The binder covered a surface of a DUF6265 family protein from Flavihumibacter made up of several strands and their adjoining loops, where nonpolar patches lay among charged side chains. The starting design was a 90-residue minibinder that met this surface mainly through its first and third helices.

Target sequence, possibly one domain of the protein: MKLYFFILVAFSLKQDTGPFEQLKQLEGCWQRIGTSVPEYEEWKIRDSFSMVGRMYKVNEGDTLVSEEILLIQNQQQVFYQAKTFNQPEQERVSFRLTGYQNGSYFFENPKHDFPRRIVYSFKGSDSLHAWIDAGDNNASTRVDFHFKRVK

Starting binder sequence: MSRRERREKVFFELYKLFQEYERTGDPEVLERFAEVVEENFGLFEGSVDAEDFLENLLKQLGFYIFPRAPDLIERYRALKEALRELKRRR

The two are predicted to dock like this:
Amino acid sequence: MKLYFFILVAFSLKQDTGPFEQLKQLEGCWQRIGTSVPEYEEWKIRDSFSMVGRMYKVNEGDTLVSEEILLIQNQQQVFYQAKTFNQPEQERVSFRLTGYQNGSYFFENPKHDFPRRIVYSFKGSDSLHAWIDAGDNNASTRVDFHFKRVK
Amino acid sequence: MSRRERREKVFFELYKLFQEYERTGDPEVLERFAEVVEENFGLFEGSVDAEDFLENLLKQLGFYIFPRAPDLIERYRALKEALRELKRRR
Repeated sequence: MKLYFFILVAFSLKQDTGPFEQLKQLEGCWQRIGTSVPEYEEWKIRDSFSMVGRMYKVNEGDTLVSEEILLIQNQQQVFYQAKTFNQPEQERVSFRLTGYQNGSYFFENPKHDFPRRIVYSFKGSDSLHAWIDAGDNNASTRVDFHFKRVK
Repeated sequence: MSRRERREKVFFELYKLFQEYERTGDPEVLERFAEVVEENFGLFEGSVDAEDFLENLLKQLGFYIFPRAPDLIERYRALKEALRELKRRR
């Protein structure tokens, strides 16, 4: 009788989706809500362990890139590495993924002056709420960004 | 309150003013931004993170000011010169 064989296979499916794989839902282009000029955050997969984000504004045909982001998986850790506008010699500021739950992803660097935490919170497939704060869960001291996906 | 904590509070306030200006274009918000920078200039000295943060915000503010608020250009240029002086003392 082969009844006990299939018990060992029952739930192997749930461990295949780690936080970096889940973050690939960033891929594409997101438009920031409530800005006086069009502002975007655009993500592209670079390889199996990295993706690149660019934050930019468009005004009368001119484009300003305000931040470039490298999101990487190194072994079991995920890092959000931000670099401000077109400073190729500038060292990236690195934030480590410290937790994720309910569509929210928490990146922290307690040594940074501001911010010390960056949070991306997905609200379904087409809405994104991001914020930066001091990492102390003081809701009165955070800066929020709201995005909708642009096809 | 430590010097680092005071810088953090000022950065938080500056970022909120920057976002309010992005949303409204209100010249009084930009004036308040400039006042906060000027009142706290000494807190930025000696921190590369602080100088990079301020430089990025000023570049983005310039992107709005020149096409939309020419009456604020002198204030913006004063902030840019203050930042250049801050970086020279480093």

All structures, and every gain, loss or tie described here, were computed rather than measured. Each variant was built from and compared with the template, the best design up to that point. Replacements always refer to binder residues.

Tyr15Phe + Gln60Lys altered both helices. Tyr15, in helix 1, lay against target Ile132, Val143 and Phe145, while Gln60, in helix 3, hydrogen-bonded to target Lys57 and touched Leu64 and Ser66. The pair was predicted to be very harmful to binding, and the variant could not be placed reliably. A lysine facing target Lys57 may have been repelled, but the two effects were not separated.

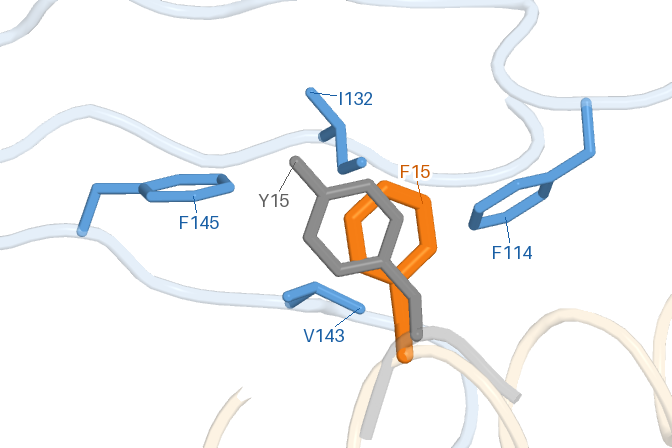
Tyr15Phe, with the old side chain in gray, the new one in orange, and target Phe114, Ile132, Val143 and Phe145 in blue. Here and below, any dashes link polar atoms that lie close in one sampled model; the discussion ignores those that don't recur across predictions.

Asp49Val replaced a helix 3 residue that rested against target His112 and Asp113, despite sharing the latter's charge. Against the template, it likely lost on binding. Its position on the target was uncertain. Any relief of repulsion was apparently insufficient, perhaps because valine suits both helices and polar surroundings poorly.

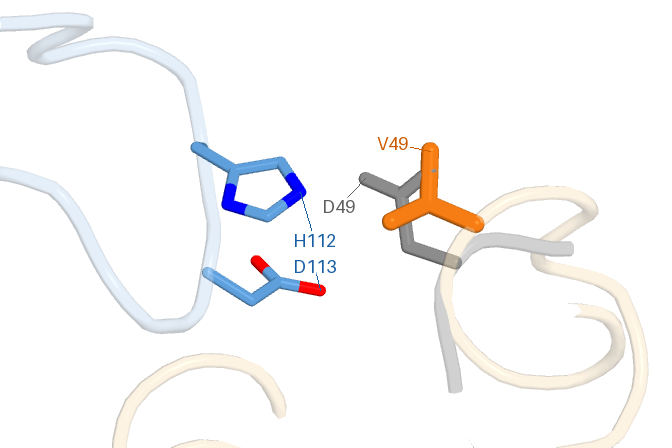
Asp49Val beside target His112 and Asp113.

Tyr15Asn + Phe18Leu removed two aromatic rings from helix 1, one on the nonpolar patch around target Val143 and one, Phe18, only grazing target Lys57. With both in place, predicted binding fell sharply, and no dependable arrangement emerged. A small polar asparagine would cover that patch poorly, although Leu18 may have contributed.

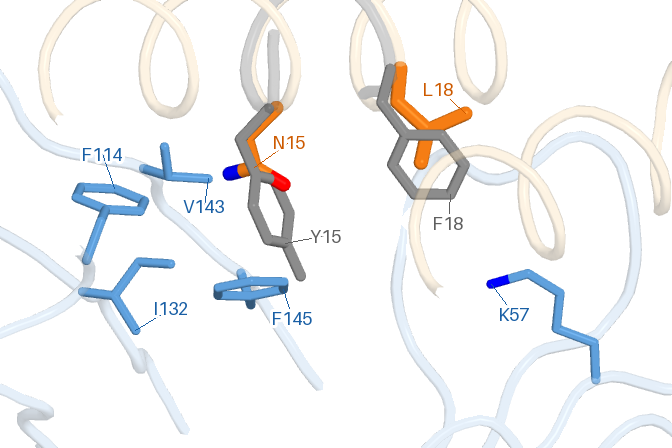
Tyr15Asn + Phe18Leu laid onto the earlier design's pose, with target Lys57, Phe114, Ile132, Val143 and Phe145.

Arg4Glu + Gln60Met changed Gln60, the partner of target Lys57, together with Arg4 in helix 1. Arg4 formed a salt bridge with target Asp113, hydrogen-bonded to the backbone of Pro110 and His112, and lay near the like-charged Arg116. This form was predicted to grip the target far less tightly, and its docking was unresolved. Glutamate could repel target Asp113, and methionine would be a poor hydrogen-bond partner for Lys57, so either might have been responsible.

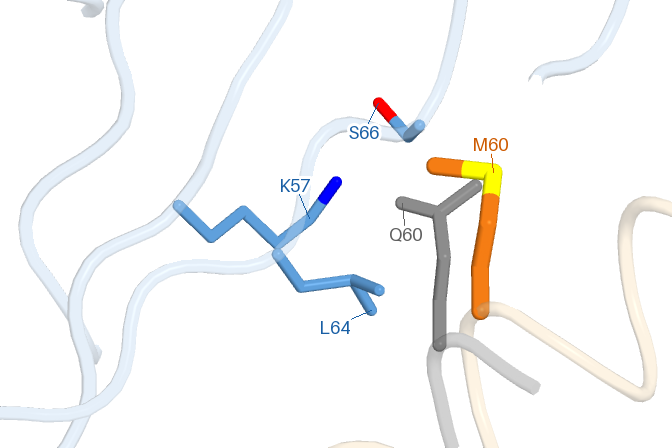
Gln60Met among target Lys57, Leu64 and Ser66.

Gln19His affected a helix 1 residue that touched target Val143 and hydrogen-bonded to the backbone of Asp144. For modelled binding, it was inconsequential. The histidine instead hydrogen-bonded to target Arg32 and lay against Val143 and Phe145, while binder Asp49 lost contact with target Asp113. One set of contacts seemingly offset the other, and the template was kept.

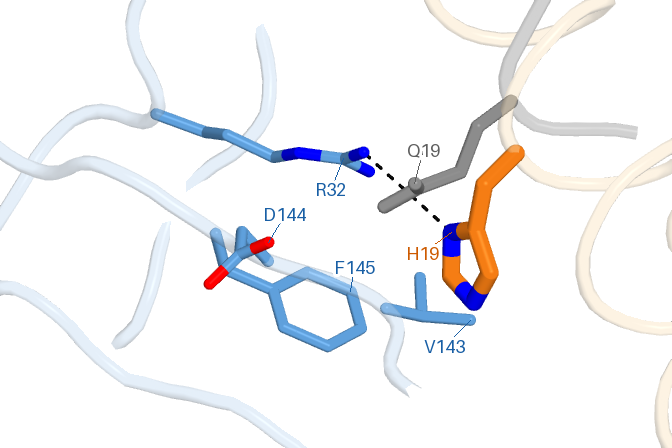
Gln19His with target Arg32, Val143, Asp144 and Phe145.

Glu74Pro lay in helix 4, where the glutamate had no persistent target contact. It likely tied with the template on binding and was not retained. The proline made no lasting contact either, so distance from the interface probably explained the tolerance.

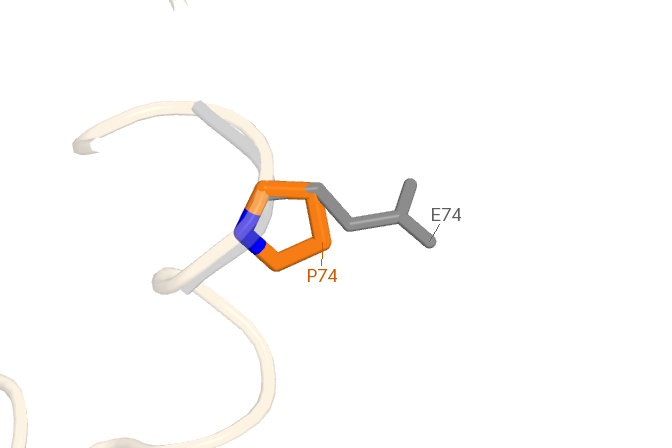
Glu74Pro, with no target residue close enough to be drawn.

Arg7Pro + Ser47Tyr replaced two partners of target Asp113: Arg7 in helix 1 formed a salt bridge with it, and Ser47, in a loop, a hydrogen bond. With this pair, computed binding fell, and the complex was poorly defined. Proline would forfeit the salt bridge and might distort the helix, while tyrosine might be too bulky for the serine's place.

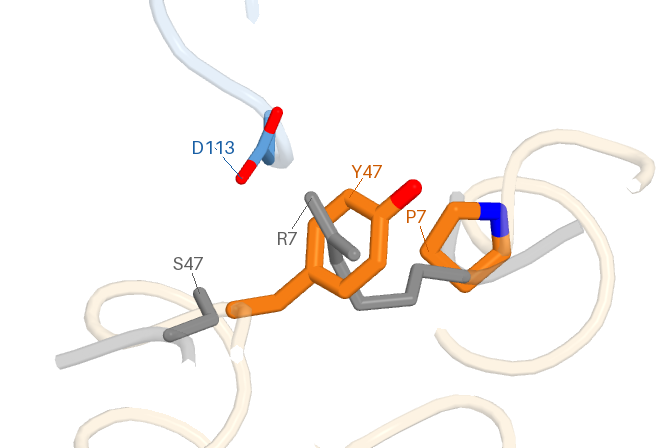
Arg7Pro + Ser47Tyr around target Asp113.

Ala50Arg enlarged a helix 3 residue that only brushed target Asp113. This form was expected to hold the target less tightly, and no trustworthy binding geometry was found. Although arginine complements aspartate in charge, there may have been too little room for it.

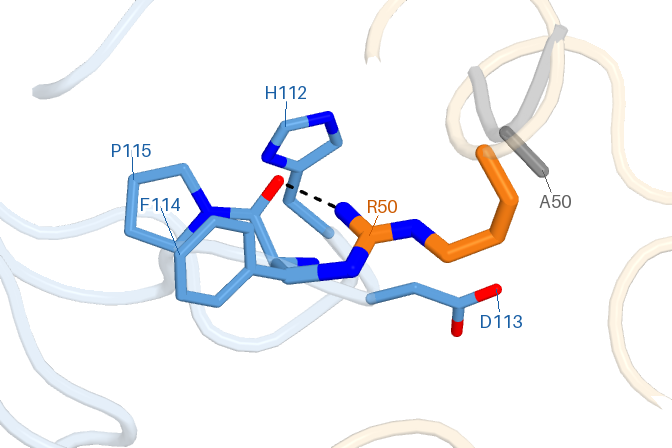
Ala50Arg near target His112, Asp113, Phe114 and Pro115.

Glu8Asp + Arg23Glu changed two helix 1 residues. Glu8 formed a salt bridge with target Arg116, and Arg23 made marginal contact with target Gly34. The combination was predicted to benefit binding and became the template. Asp8 kept the salt bridge, and Glu23 lightly touched target Arg32, Gly34, Thr35 and Ser36. Binder Arg4 lost its bridge to target Asp113, and binder Gln19 its contact with Val143. The charge reversal near target Arg32 may have helped, but neither replacement was tested alone.

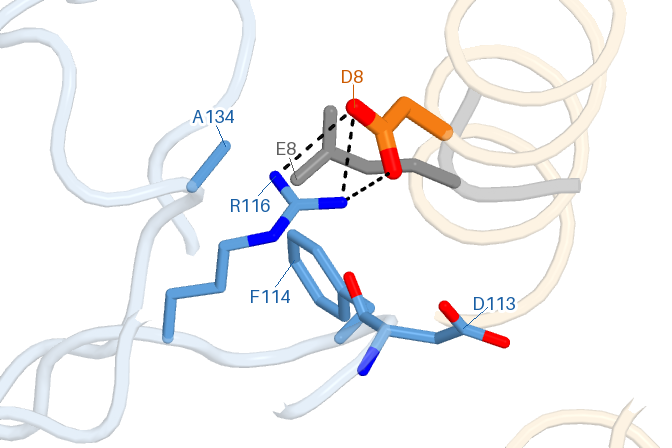
Glu8Asp with target Asp113, Phe114, Arg116 and Ala134.

Glu23Asp shortened the new glutamate at the fringe of target Arg32 and the Gly34–Ser36 loop. Against the template, it likely lost on binding. Yet Asp23 formed a salt bridge with target Arg32, and binder Arg4 gained a hydrogen bond to the backbone of target His112. These contacts did not explain the loss; aspartate's weaker preference for helices was one possibility.

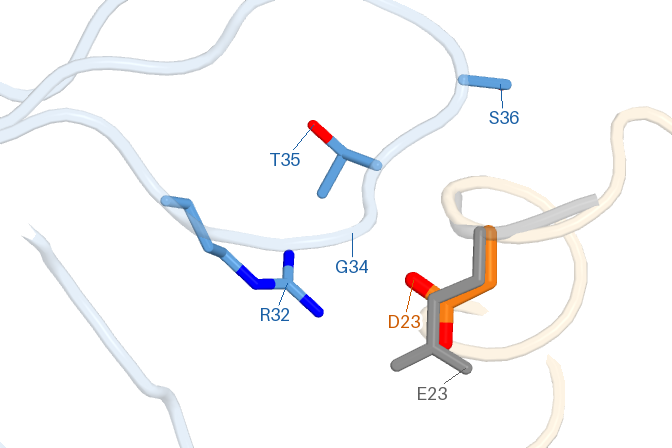
Glu23Asp beside target Arg32, Gly34, Thr35 and Ser36.

Phe18Gln put a polar side chain in place of the helix 1 ring that skimmed target Lys57. With it, predicted binding dropped. The glutamine touched Lys57 just as faintly, and binder Arg4 again gained the bond to target His112, so the contacts offered no explanation. The ring may have supported the binder's own fold.

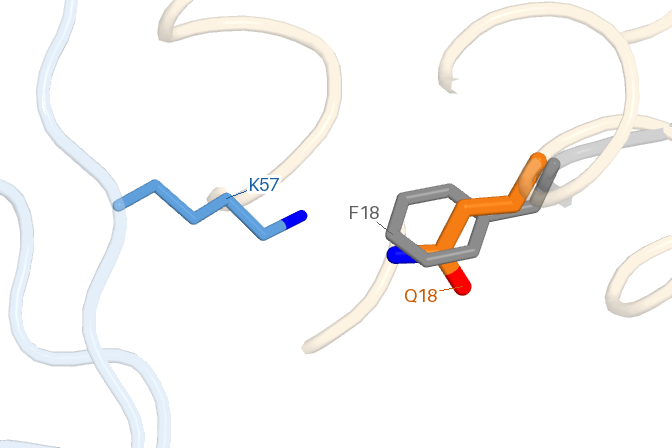
Phe18Gln near target Lys57.

Phe11Tyr added a hydroxyl to a helix 1 ring that lay against target Phe114. This form was predicted to grip the target more tightly and became the template. Tyr11 kept the aromatic contact and also touched and hydrogen-bonded to target Asp113. Binder Arg7 and Lys16 gained packing with target Asp113 and Val143, respectively. Tyrosine probably suited a site where an aromatic and an acidic residue sat side by side.

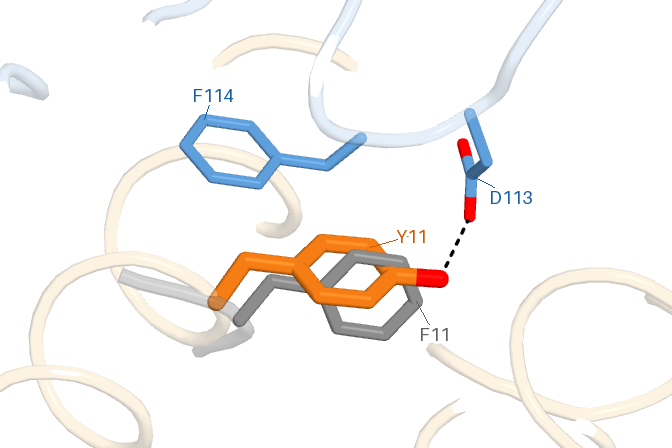
Phe11Tyr with target Asp113 and Phe114.

Tyr64Phe removed the hydroxyl from a helix 3 residue that contacted target Val37 and Lys57 and, in this template, hydrogen-bonded to Glu39. It was inconsequential for computed binding and was not adopted. Phe64 lost the hydrogen bond but kept both other contacts and reached target Asn59, with minor shifts elsewhere. The ring appeared to matter more than its hydroxyl.

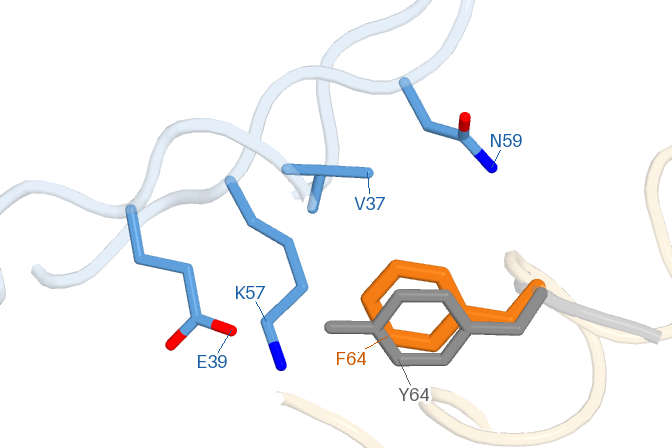
Tyr64Phe among target Val37, Glu39, Lys57 and Asn59.

Gln60Pro replaced the helix 3 glutamine that hydrogen-bonded to target Lys57 and nestled against Lys57, Leu64 and Ser66. It likely lost to the template on binding by a wide margin. Proline scarcely reached those residues, and new contacts from binder Glu55 and Asn56 to target Gln87 and Thr84 did not compensate. Loss of the amide, shared by every Gln60 variant, was a plausible cause, perhaps compounded here by helix distortion.

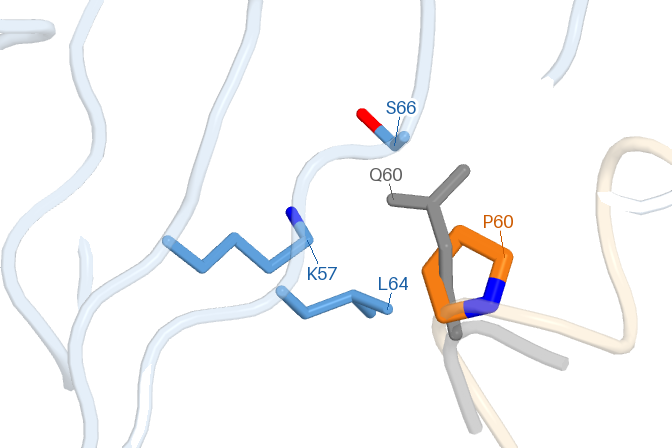
Gln60Pro with target Lys57, Leu64 and Ser66.

Gly25Glu added a side chain in the loop after helix 1, where glycine had made no lasting target contact. With it in place, predicted binding rose greatly, and the variant became the template. Glu25 touched and hydrogen-bonded to target Ser36. Binder Tyr15 traded contact with target Phe114 for Phe145, and binder Glu55 met target Asn86. The glutamate probably anchored this edge of the interface by reaching a hydrogen-bond partner that glycine could not.

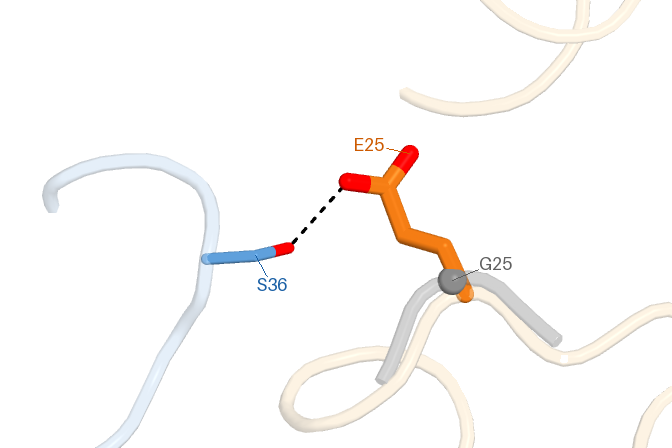
Gly25Glu beside target Ser36.

The best design overall carried Glu8Asp + Phe11Tyr + Arg23Glu + Gly25Glu. It was predicted to bind far better than the starting design, with a confidently modelled interface.

Final binder sequence: MSRRERRDKVYFELYKLFQEYEETEDPEVLERFAEVVEENFGLFEGSVDAEDFLENLLKQLGFYIFPRAPDLIERYRALKEALRELKRRR

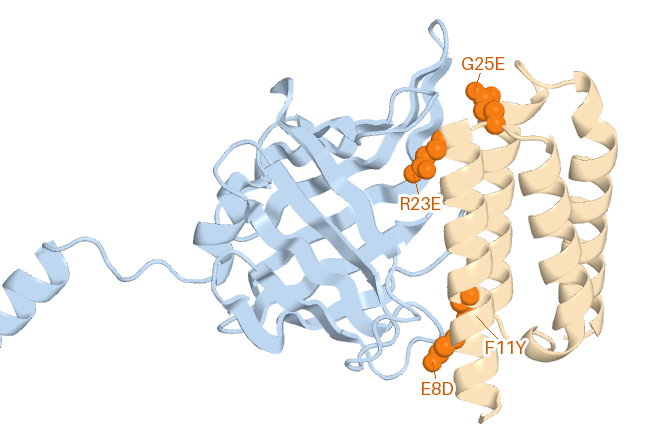
The final complex, with the target in pale blue, the binder in pale orange, and side chains that differ from the start as orange spheres.

The predictions favored a binder with aromatic rings over the target's nonpolar patches and matched polar groups around them. In helix 1, Tyr11 served both target Phe114 and Asp113, while Phe12 and Tyr15 covered the area around target Val143. Arg7 and Asp8 supplied opposite charges to target Asp113 and Arg116. Acidic residues suited the other end, where Glu22 bridged target Arg32 and Lys57 and Glu25 bonded to Ser36. In helix 3, the models favored Gln60 facing target Lys57, alongside the rings of Phe63 and either tyrosine or phenylalanine at position 64. The roles of binder Phe12, Glu22 and Phe63 rested on contacts alone, since none was replaced.

The predictions disfavored valine at binder position 49, arginine at 50, glutamine at 18, aspartate instead of glutamate at 23, and proline at 60. Replacing binder Arg4, Arg7, Tyr15 or Ser47 also accompanied predicted losses, though only in pairs. Histidine at 19 and proline at 74 were tolerated without an expected gain.